User: The target is the A-kinase anchor protein 7-like phosphoesterase domain-containing protein from Acrobeloides nanus.

Target sequence: MLLSKIFNFLFSAFLVQNHQDLKESSISPTGANAFVTFHVKSEDIVKNIQDVQDKLVSIDSRFNTTLQPIKSLHVTIIIVKITEENKKNANIALKDIAAMYKLFHSNMKINFKGISSFGNASLHAEPDEESQTKLMDFYVLVKERFEAHGIASLSQYSFHPHMSISVLDKDEQKILSGKWDSLKSSDFELGVEEVKNIQLCAMSLNQTAQDYNLIMSENLFE

Starting binder: PSELERFAIQLRSQVAQMLQAVERDGLDEYIPTLRSFIARADDLIARARKATPGQKPRILAEAEALQLDALIVLIKVMAAQKKAREKAWLREH

Structure prediction before any mutation:
Amino acid sequence: MLLSKIFNFLFSAFLVQNHQDLKESSISPTGANAFVTFHVKSEDIVKNIQDVQDKLVSIDSRFNTTLQPIKSLHVTIIIVKITEENKKNANIALKDIAAMYKLFHSNMKINFKGISSFGNASLHAEPDEESQTKLMDFYVLVKERFEAHGIASLSQYSFHPHMSISVLDKDEQKILSGKWDSLKSSDFELGVEEVKNIQLCAMSLNQTAQDYNLIMSENLFE
Amino acid sequence: PSELERFAIQLRSQVAQMLQAVERDGLDEYIPTLRSFIARADDLIARARKATPGQKPRILAEAEALQLDALIVLIKVMAAQKKAREKAWLREH
Repeated sequence: MLLSKIFNFLFSAFLVQNHQDLKESSISPTGANAFVTFHVKSEDIVKNIQDVQDKLVSIDSRFNTTLQPIKSLHVTIIIVKITEENKKNANIALKDIAAMYKLFHSNMKINFKGISSFGNASLHAEPDEESQTKLMDFYVLVKERFEAHGIASLSQYSFHPHMSISVLDKDEQKILSGKWDSLKSSDFELGVEEVKNIQLCAMSLNQTAQDYNLIMSENLFE
Repeated sequence: PSELERFAIQLRSQVAQMLQAVERDGLDEYIPTLRSFIARADDLIARARKATPGQKPRILAEAEALQLDALIVLIKVMAAQKKAREKAWLREH
């Protein structure tokens, strides 16, 4: 039957698209399927981000589909491609990062101050100047350790640490452009995150969990 | 098992895999529909096992209708997954 041939062909394509090891993700232009990150969970920051998200929705209810889930609030350090061949090396790299970082530091405190945007693509919170310097140094360590284990950072842009609040796809950018401008502020104090661990996460947001799927995690401090 | 029973079993398996993916990705709007497709497939399997030759054409027609309904949902799920992956990529860049 022609219908069965069409269905089985598309189902085979569906299986390819849904490859569970993330090696075959076709959405990323660089082939990246994972990212190195820390989550942001400070109660003060979470409350402030929820307030901003509530204001977005009050401006236009269509922002509801654009919001970064509270459980998934994070800062991305590098993006990478994880394969069956390099997964063990990624684990070693995370352990190296934690071991090396704790030799020279007793904590990592990141202060968020300001709400800004990348054009019409995303609204985000920014680390303050001191925290940006800390995160730049951490980025260099993370990138160097992953490269030492054969895993290149796939970022196409200069490192600019941020915590996304709302992200617009191309259709949403067309209809919501400019509507968040009143929420931008260079002096909004959001709070301090004390970073305790780093994670390697799969790039696709799990809508049921309202967070990214964890590949591995490492404590920065004891 | 007959060819008809094998067809219904394969279709159930395919729909179950779609449901797994939808649950994993949090595409909740498709969950009730896919669960109803599994129930329809289970009914078709049971009927195919007991089918007389005269009953087989109706069971086959119902299995083909389910496959068409599953095809429509498959197209929608694949499109929704691609859009979600694009948005995840934009969040990281």

Advisor: All structures and outcomes here are computed, with none measured by experiment.

User: Does P57A/K87R cost us anything in binding?

Advisor: No, predicted binding holds. Both positions lie in the binder's third helix, where neither Pro57 nor Ala57 keeps a steady target contact. Like the lysine, Arg87 hydrogen-bonds to the backbone of target Thr65 and forms a salt bridge with Glu172. It adds contact with Val167, but the starting design remains the running best.

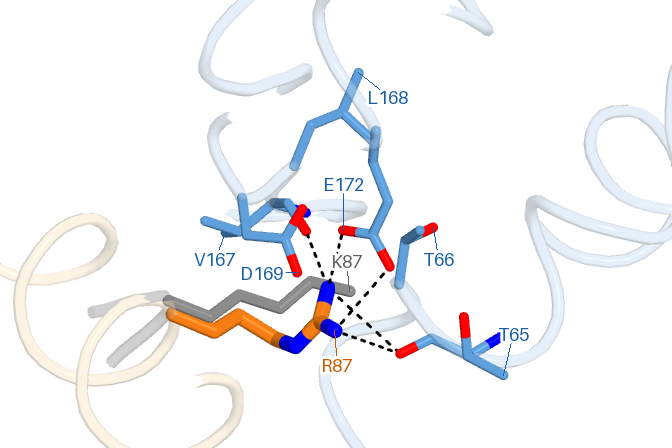
K87R near target Thr65, Val167 and Glu172, with the old side chain gray, the new one orange and target residues blue. These views use one predicted model apiece and draw its polar contacts as dashes; the text follows the consensus of the predictions, so the two can differ.

User: Is G26A/E92Y harmful or helpful?

Advisor: Helpful, the predictions suggest, and this becomes the running best. In a binder loop, Ala26 rests against target Gln207, which glycine only grazed. At the end of the third helix, Glu92 lay against target Phe35 and Met203 and hydrogen-bonded to His74 and Thr76. Tyr92 keeps that packing, adds Tyr212, and hydrogen-bonds to the backbone of Met203 and Ser204, while its own backbone bonds to Thr76. A ring plausibly suits these greasy neighbors better than a charge, though neither change is tested alone.

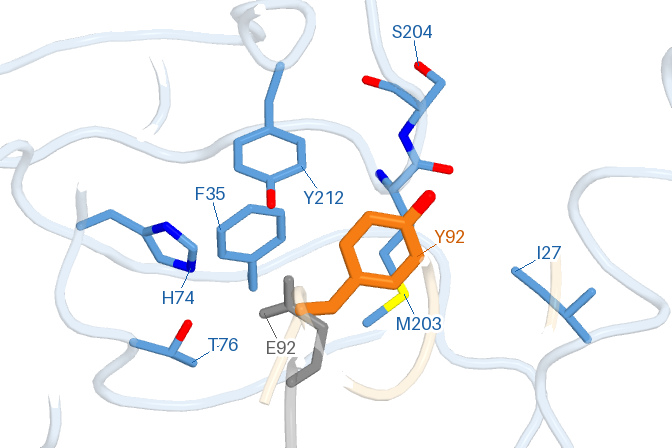
E92Y among target Phe35, His74, Thr76, Met203, Ser204 and Tyr212.

User: Say what R24Y/L90P does to the interaction.

Advisor: It loosens the modelled interaction, so both changes are dropped. Arg24, in the first helix, hydrogen-bonded to target Asn18, whereas tyrosine only brushes Leu22, Asn206 and Asn213. Pro90 gives up leucine's contact with target Val167 and may distort the third helix. The binder shifts, and its Arg91 loses backbone partners at target Thr66 and Leu67. Either change could be responsible.

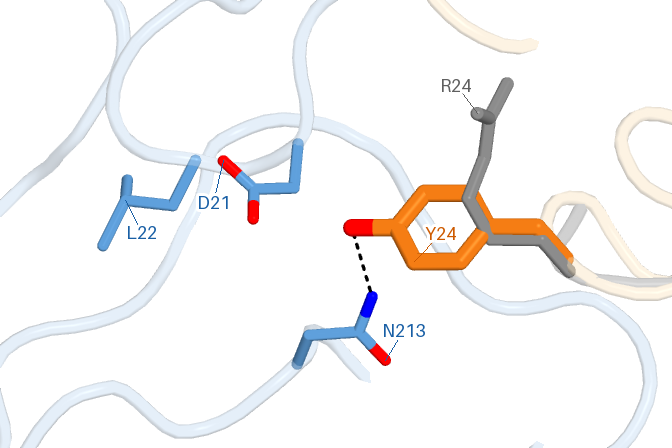
R24Y near target Asp21, Leu22 and Asn213, with the old binder laid onto the new pose.

User: Do we lose any binding with Q81R/Y92R?

Advisor: Yes, predicted binding falls sharply, and the variant is discarded. Gln81, in the third helix, hydrogen-bonded to target Gln17 and Asn18, while Tyr92 nestled among Phe35, Met203 and Tyr212. The variant cannot be placed reliably, so its contacts are unknown. A charge may fit poorly at the tyrosine's site, but Arg81 could also be to blame.

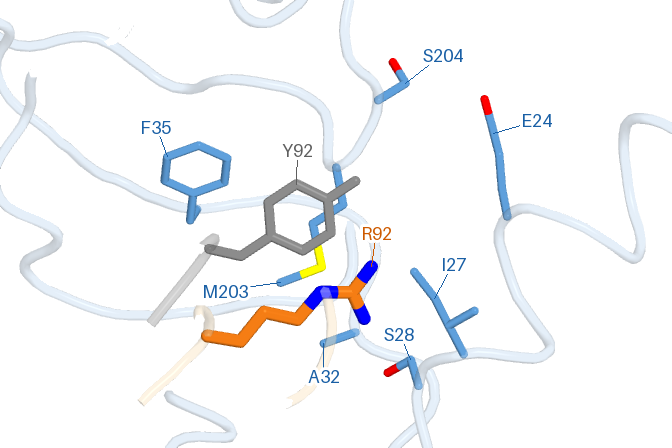
Y92R near target Phe35, Met203 and Ser204, with the variant laid onto the earlier design's pose.

User: Does L90R help or harm?

Advisor: It is predicted to help, and joins the running best. Leu90 touched target Val167, and arginine keeps that contact while also reaching Ala121. No salt bridge appears, so the gain may come from the longer side chain covering more nonpolar surface.

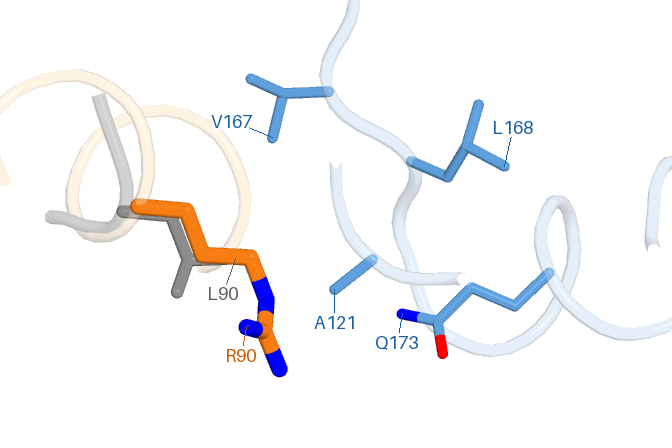
L90R beside target Ala121, Val167, Leu168 and Gln173.

User: What does K87I do to the interaction?

Advisor: It greatly loosens the predicted interaction, so lysine stays. In the running best, Lys87 lies along target Val167, Leu168 and Asp169, bonds to the Thr65 backbone and pairs with Glu172. Isoleucine makes no lasting contact, presumably because it lacks both reach and charge. Binder Lys83 also loses its salt bridge to target Asp171.

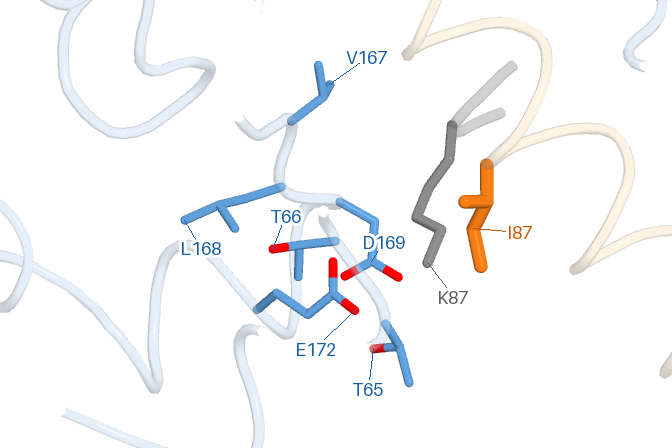
K87I near target Thr65, Val167, Leu168, Asp169 and Glu172.

User: Is there a binding cost to F7Y?

Advisor: No cost; computed binding holds, and the running best is unchanged. The binder's Phe7, in its first helix, only skims target Ser4, and tyrosine does the same. The added hydroxyl seems to matter little this far toward the edge.

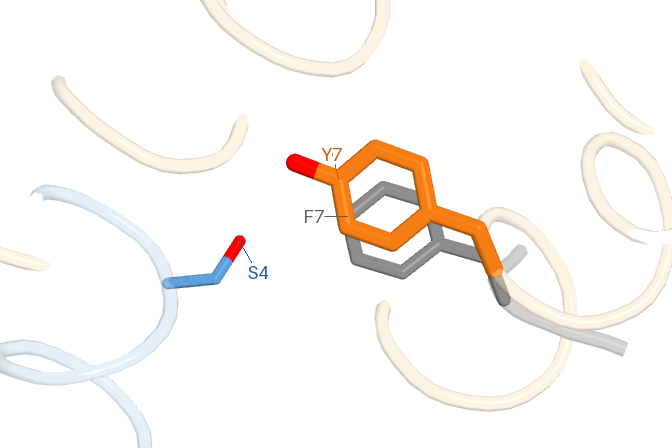
Binder change F7Y beside target Ser4.

User: Is Y92M helpful or harmful?

Advisor: Very harmful, by prediction, so tyrosine stays. Met92 still touches target Phe35 and Met203, keeps the backbone bond to Thr76 and adds Ile79. However, it loses Tyr212 and the hydrogen bonds to the Met203 and Ser204 backbone. Hydrophobic bulk alone appears insufficient here, which points to the ring, its hydroxyl or both.

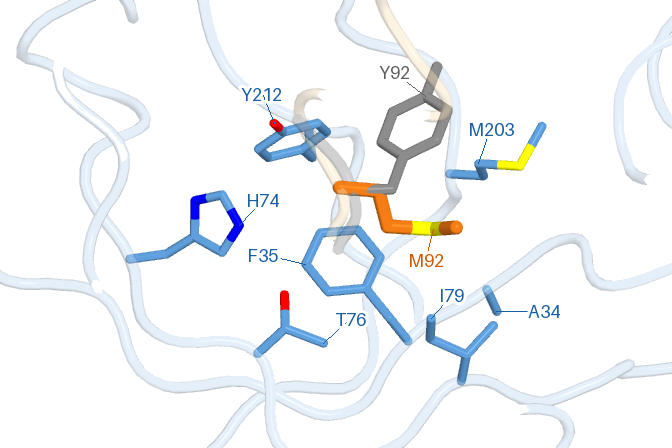
Y92M among target Phe35, Thr76, Ile79, Met203 and Tyr212.

User: Say what K87R does on its own, in the current running best.

Advisor: It loosens the modelled interaction a great deal and is not kept. Arg87 retains the salt bridge with target Glu172, but bonds to the backbone of Val167 instead of Thr65 and no longer lies along Leu168 and Asp169. Binder Arg90 also loses target Ala121. Arginine was tolerated earlier, alongside P57A and before the changes at 26, 90 and 92, so its fit apparently depends on the rest of the binder.

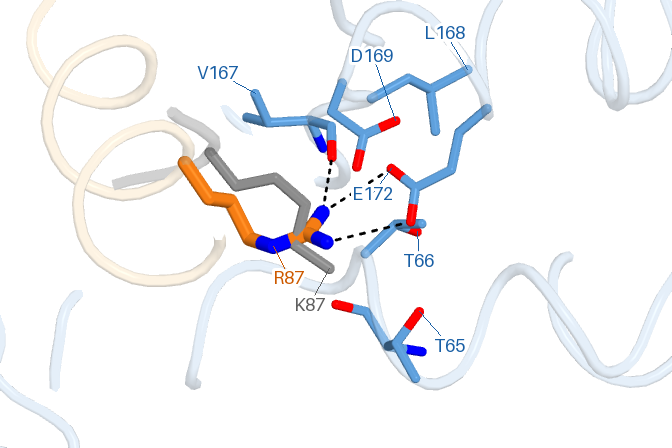
K87R near target Thr65, Val167, Leu168, Asp169 and Glu172.

User: Does H93Q cost us any binding?

Advisor: No, it gains predicted binding and becomes the running best. His93, the binder's terminal residue, leaned on target Ile79 and hydrogen-bonded through its backbone to His162. Gln93 has only glancing contact with these and Thr76, so the contacts do not explain the gain.

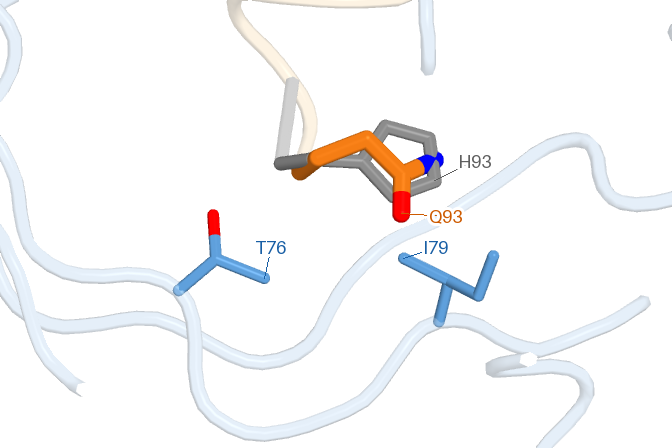
H93Q near target Thr76 and Ile79.

User: Is K82Q harmful or helpful?

Advisor: Neither, according to the predictions, so Lys82 stays. At this position in the third helix, neither lysine nor glutamine holds a contact with the target, which probably explains why the charge is dispensable.

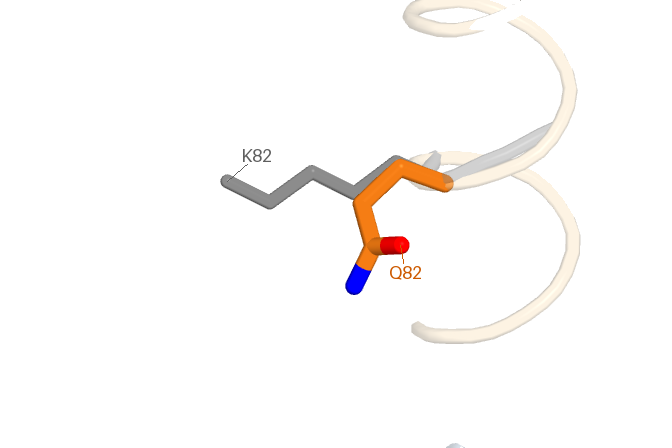
K82Q, with no target residue close enough to be drawn.

User: How does W89D affect the interaction?

Advisor: It severely loosens the computed interaction and is rejected. Trp89, late in the third helix, packs against target Ala32, Ile79 and Met203. Aspartate touches Ser28 and Pro29 instead, and binder Arg91 loses its bonds to the backbone of target Thr66 and Leu67. A small, charged side chain probably cannot replace the broad ring on this hydrophobic patch.

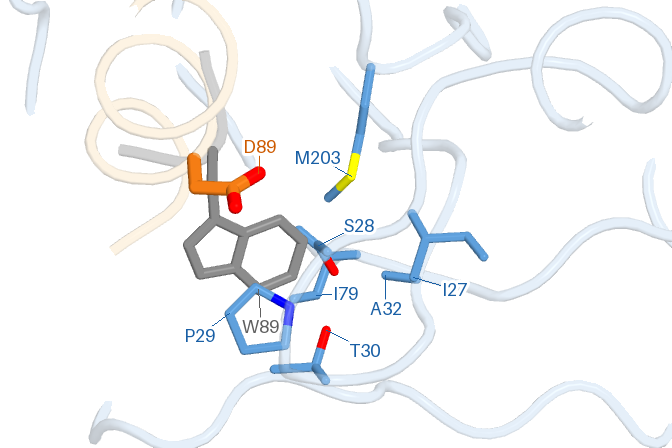
W89D near target Ser28, Pro29, Ala32, Ile79 and Met203.

User: Does F7Y/Q17H cost any binding?

Advisor: No, modelled binding is about the same, and neither change is kept. Binder Tyr7 again only skims target Ser4. Further along the first helix, the binder's Gln17 rested on target Phe11. Histidine does too and also reaches Leu15, with no evident benefit.

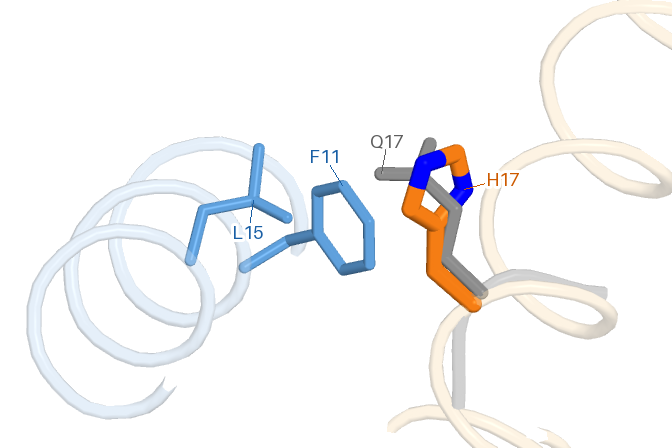
Binder change Q17H against target Phe11 and Leu15.

User: Would L71V harm or help?

Advisor: It is expected to harm binding, so leucine stays. Leu71, in the third helix, meets Ile6 and Phe7 on the target's N-terminal helix. The shorter valine keeps Phe7 but loses Ile6, likely leaving this hydrophobic seam less well filled.

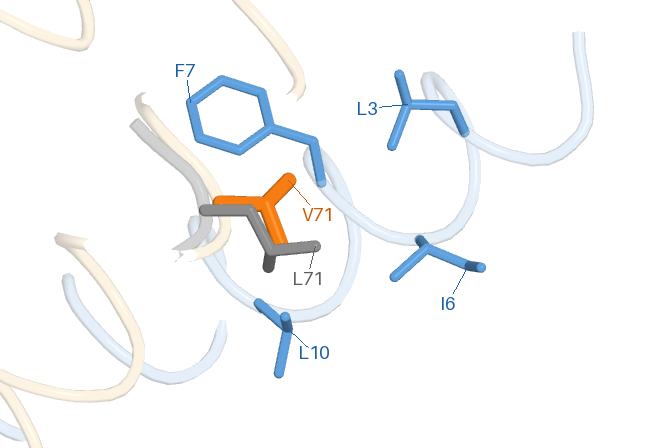
L71V facing target Leu3, Ile6, Phe7 and Leu10.

User: Say what W89S/Y92L does to the interaction.

Advisor: It loosens the predicted interaction markedly, and both changes are dropped. Ser89 trades tryptophan's contacts with target Ala32, Ile79 and Met203 for Ser28. Leu92 still packs against target Phe35, Met203 and Tyr212 and adds His74, but cannot hydrogen-bond to the Met203 and Ser204 backbone. The blame cannot be divided, though removing either ring alone was already very damaging.

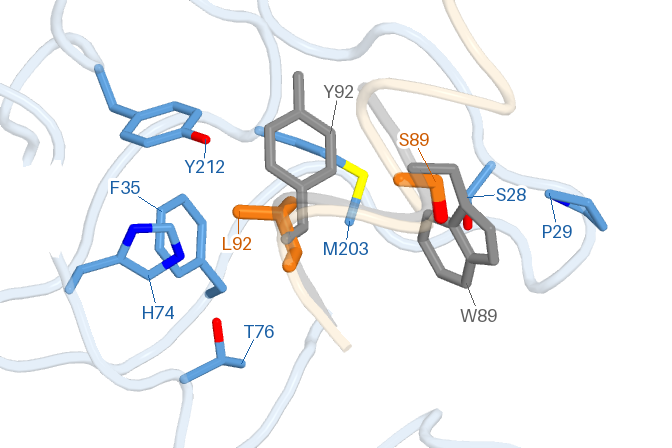
Y92L and W89S near target Ser28, Phe35, His74, Met203 and Tyr212.

User: Which design is best overall?

Advisor: The one carrying G26A/L90R/E92Y/H93Q. Its predicted binding is far better than the starting design's, and its interface is modelled with confidence.

Final binder: PSELERFAIQLRSQVAQMLQAVERDALDEYIPTLRSFIARADDLIARARKATPGQKPRILAEAEALQLDALIVLIKVMAAQKKAREKAWRRYQ

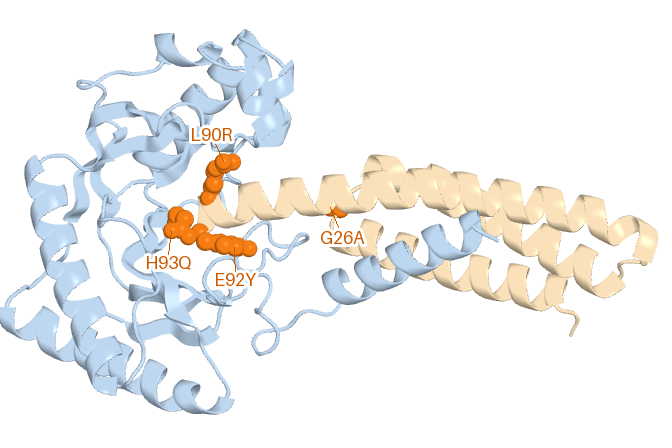
The whole final complex, with the target pale blue, the binder pale orange and side chains that differ from the start as orange spheres.

User: What does this target want from a binder?

Advisor: The predictions favor a grip on two regions. The target's N-terminal helix takes mostly hydrophobic packing from binder Leu11, Met18, Leu71, Leu74 and Met78, with hydrogen bonds from Gln14, Arg24, Gln67 and Gln81. Of these, only position 71 is changed alone, and it prefers leucine to valine.

The second region holds the end of the binder's third helix. There the predictions favor lysine at 87 to span from target Thr65 to Glu172, tryptophan at 89 to cover Ala32, Ile79 and Met203, and arginine over leucine at 90. Position 92 does best with tyrosine, which combines packing with hydrogen bonds to the target's backbone. Binder Arg91 adds further hydrogen bonds but is never varied, and glutamine is preferred to histidine at 93 for unclear reasons.

Binder positions 7, 17 and 82 tolerate the changes tried. The predictions argue against shortening Leu71, removing the rings at 89 or 92, or replacing Lys87, even with arginine once the other changes are in place.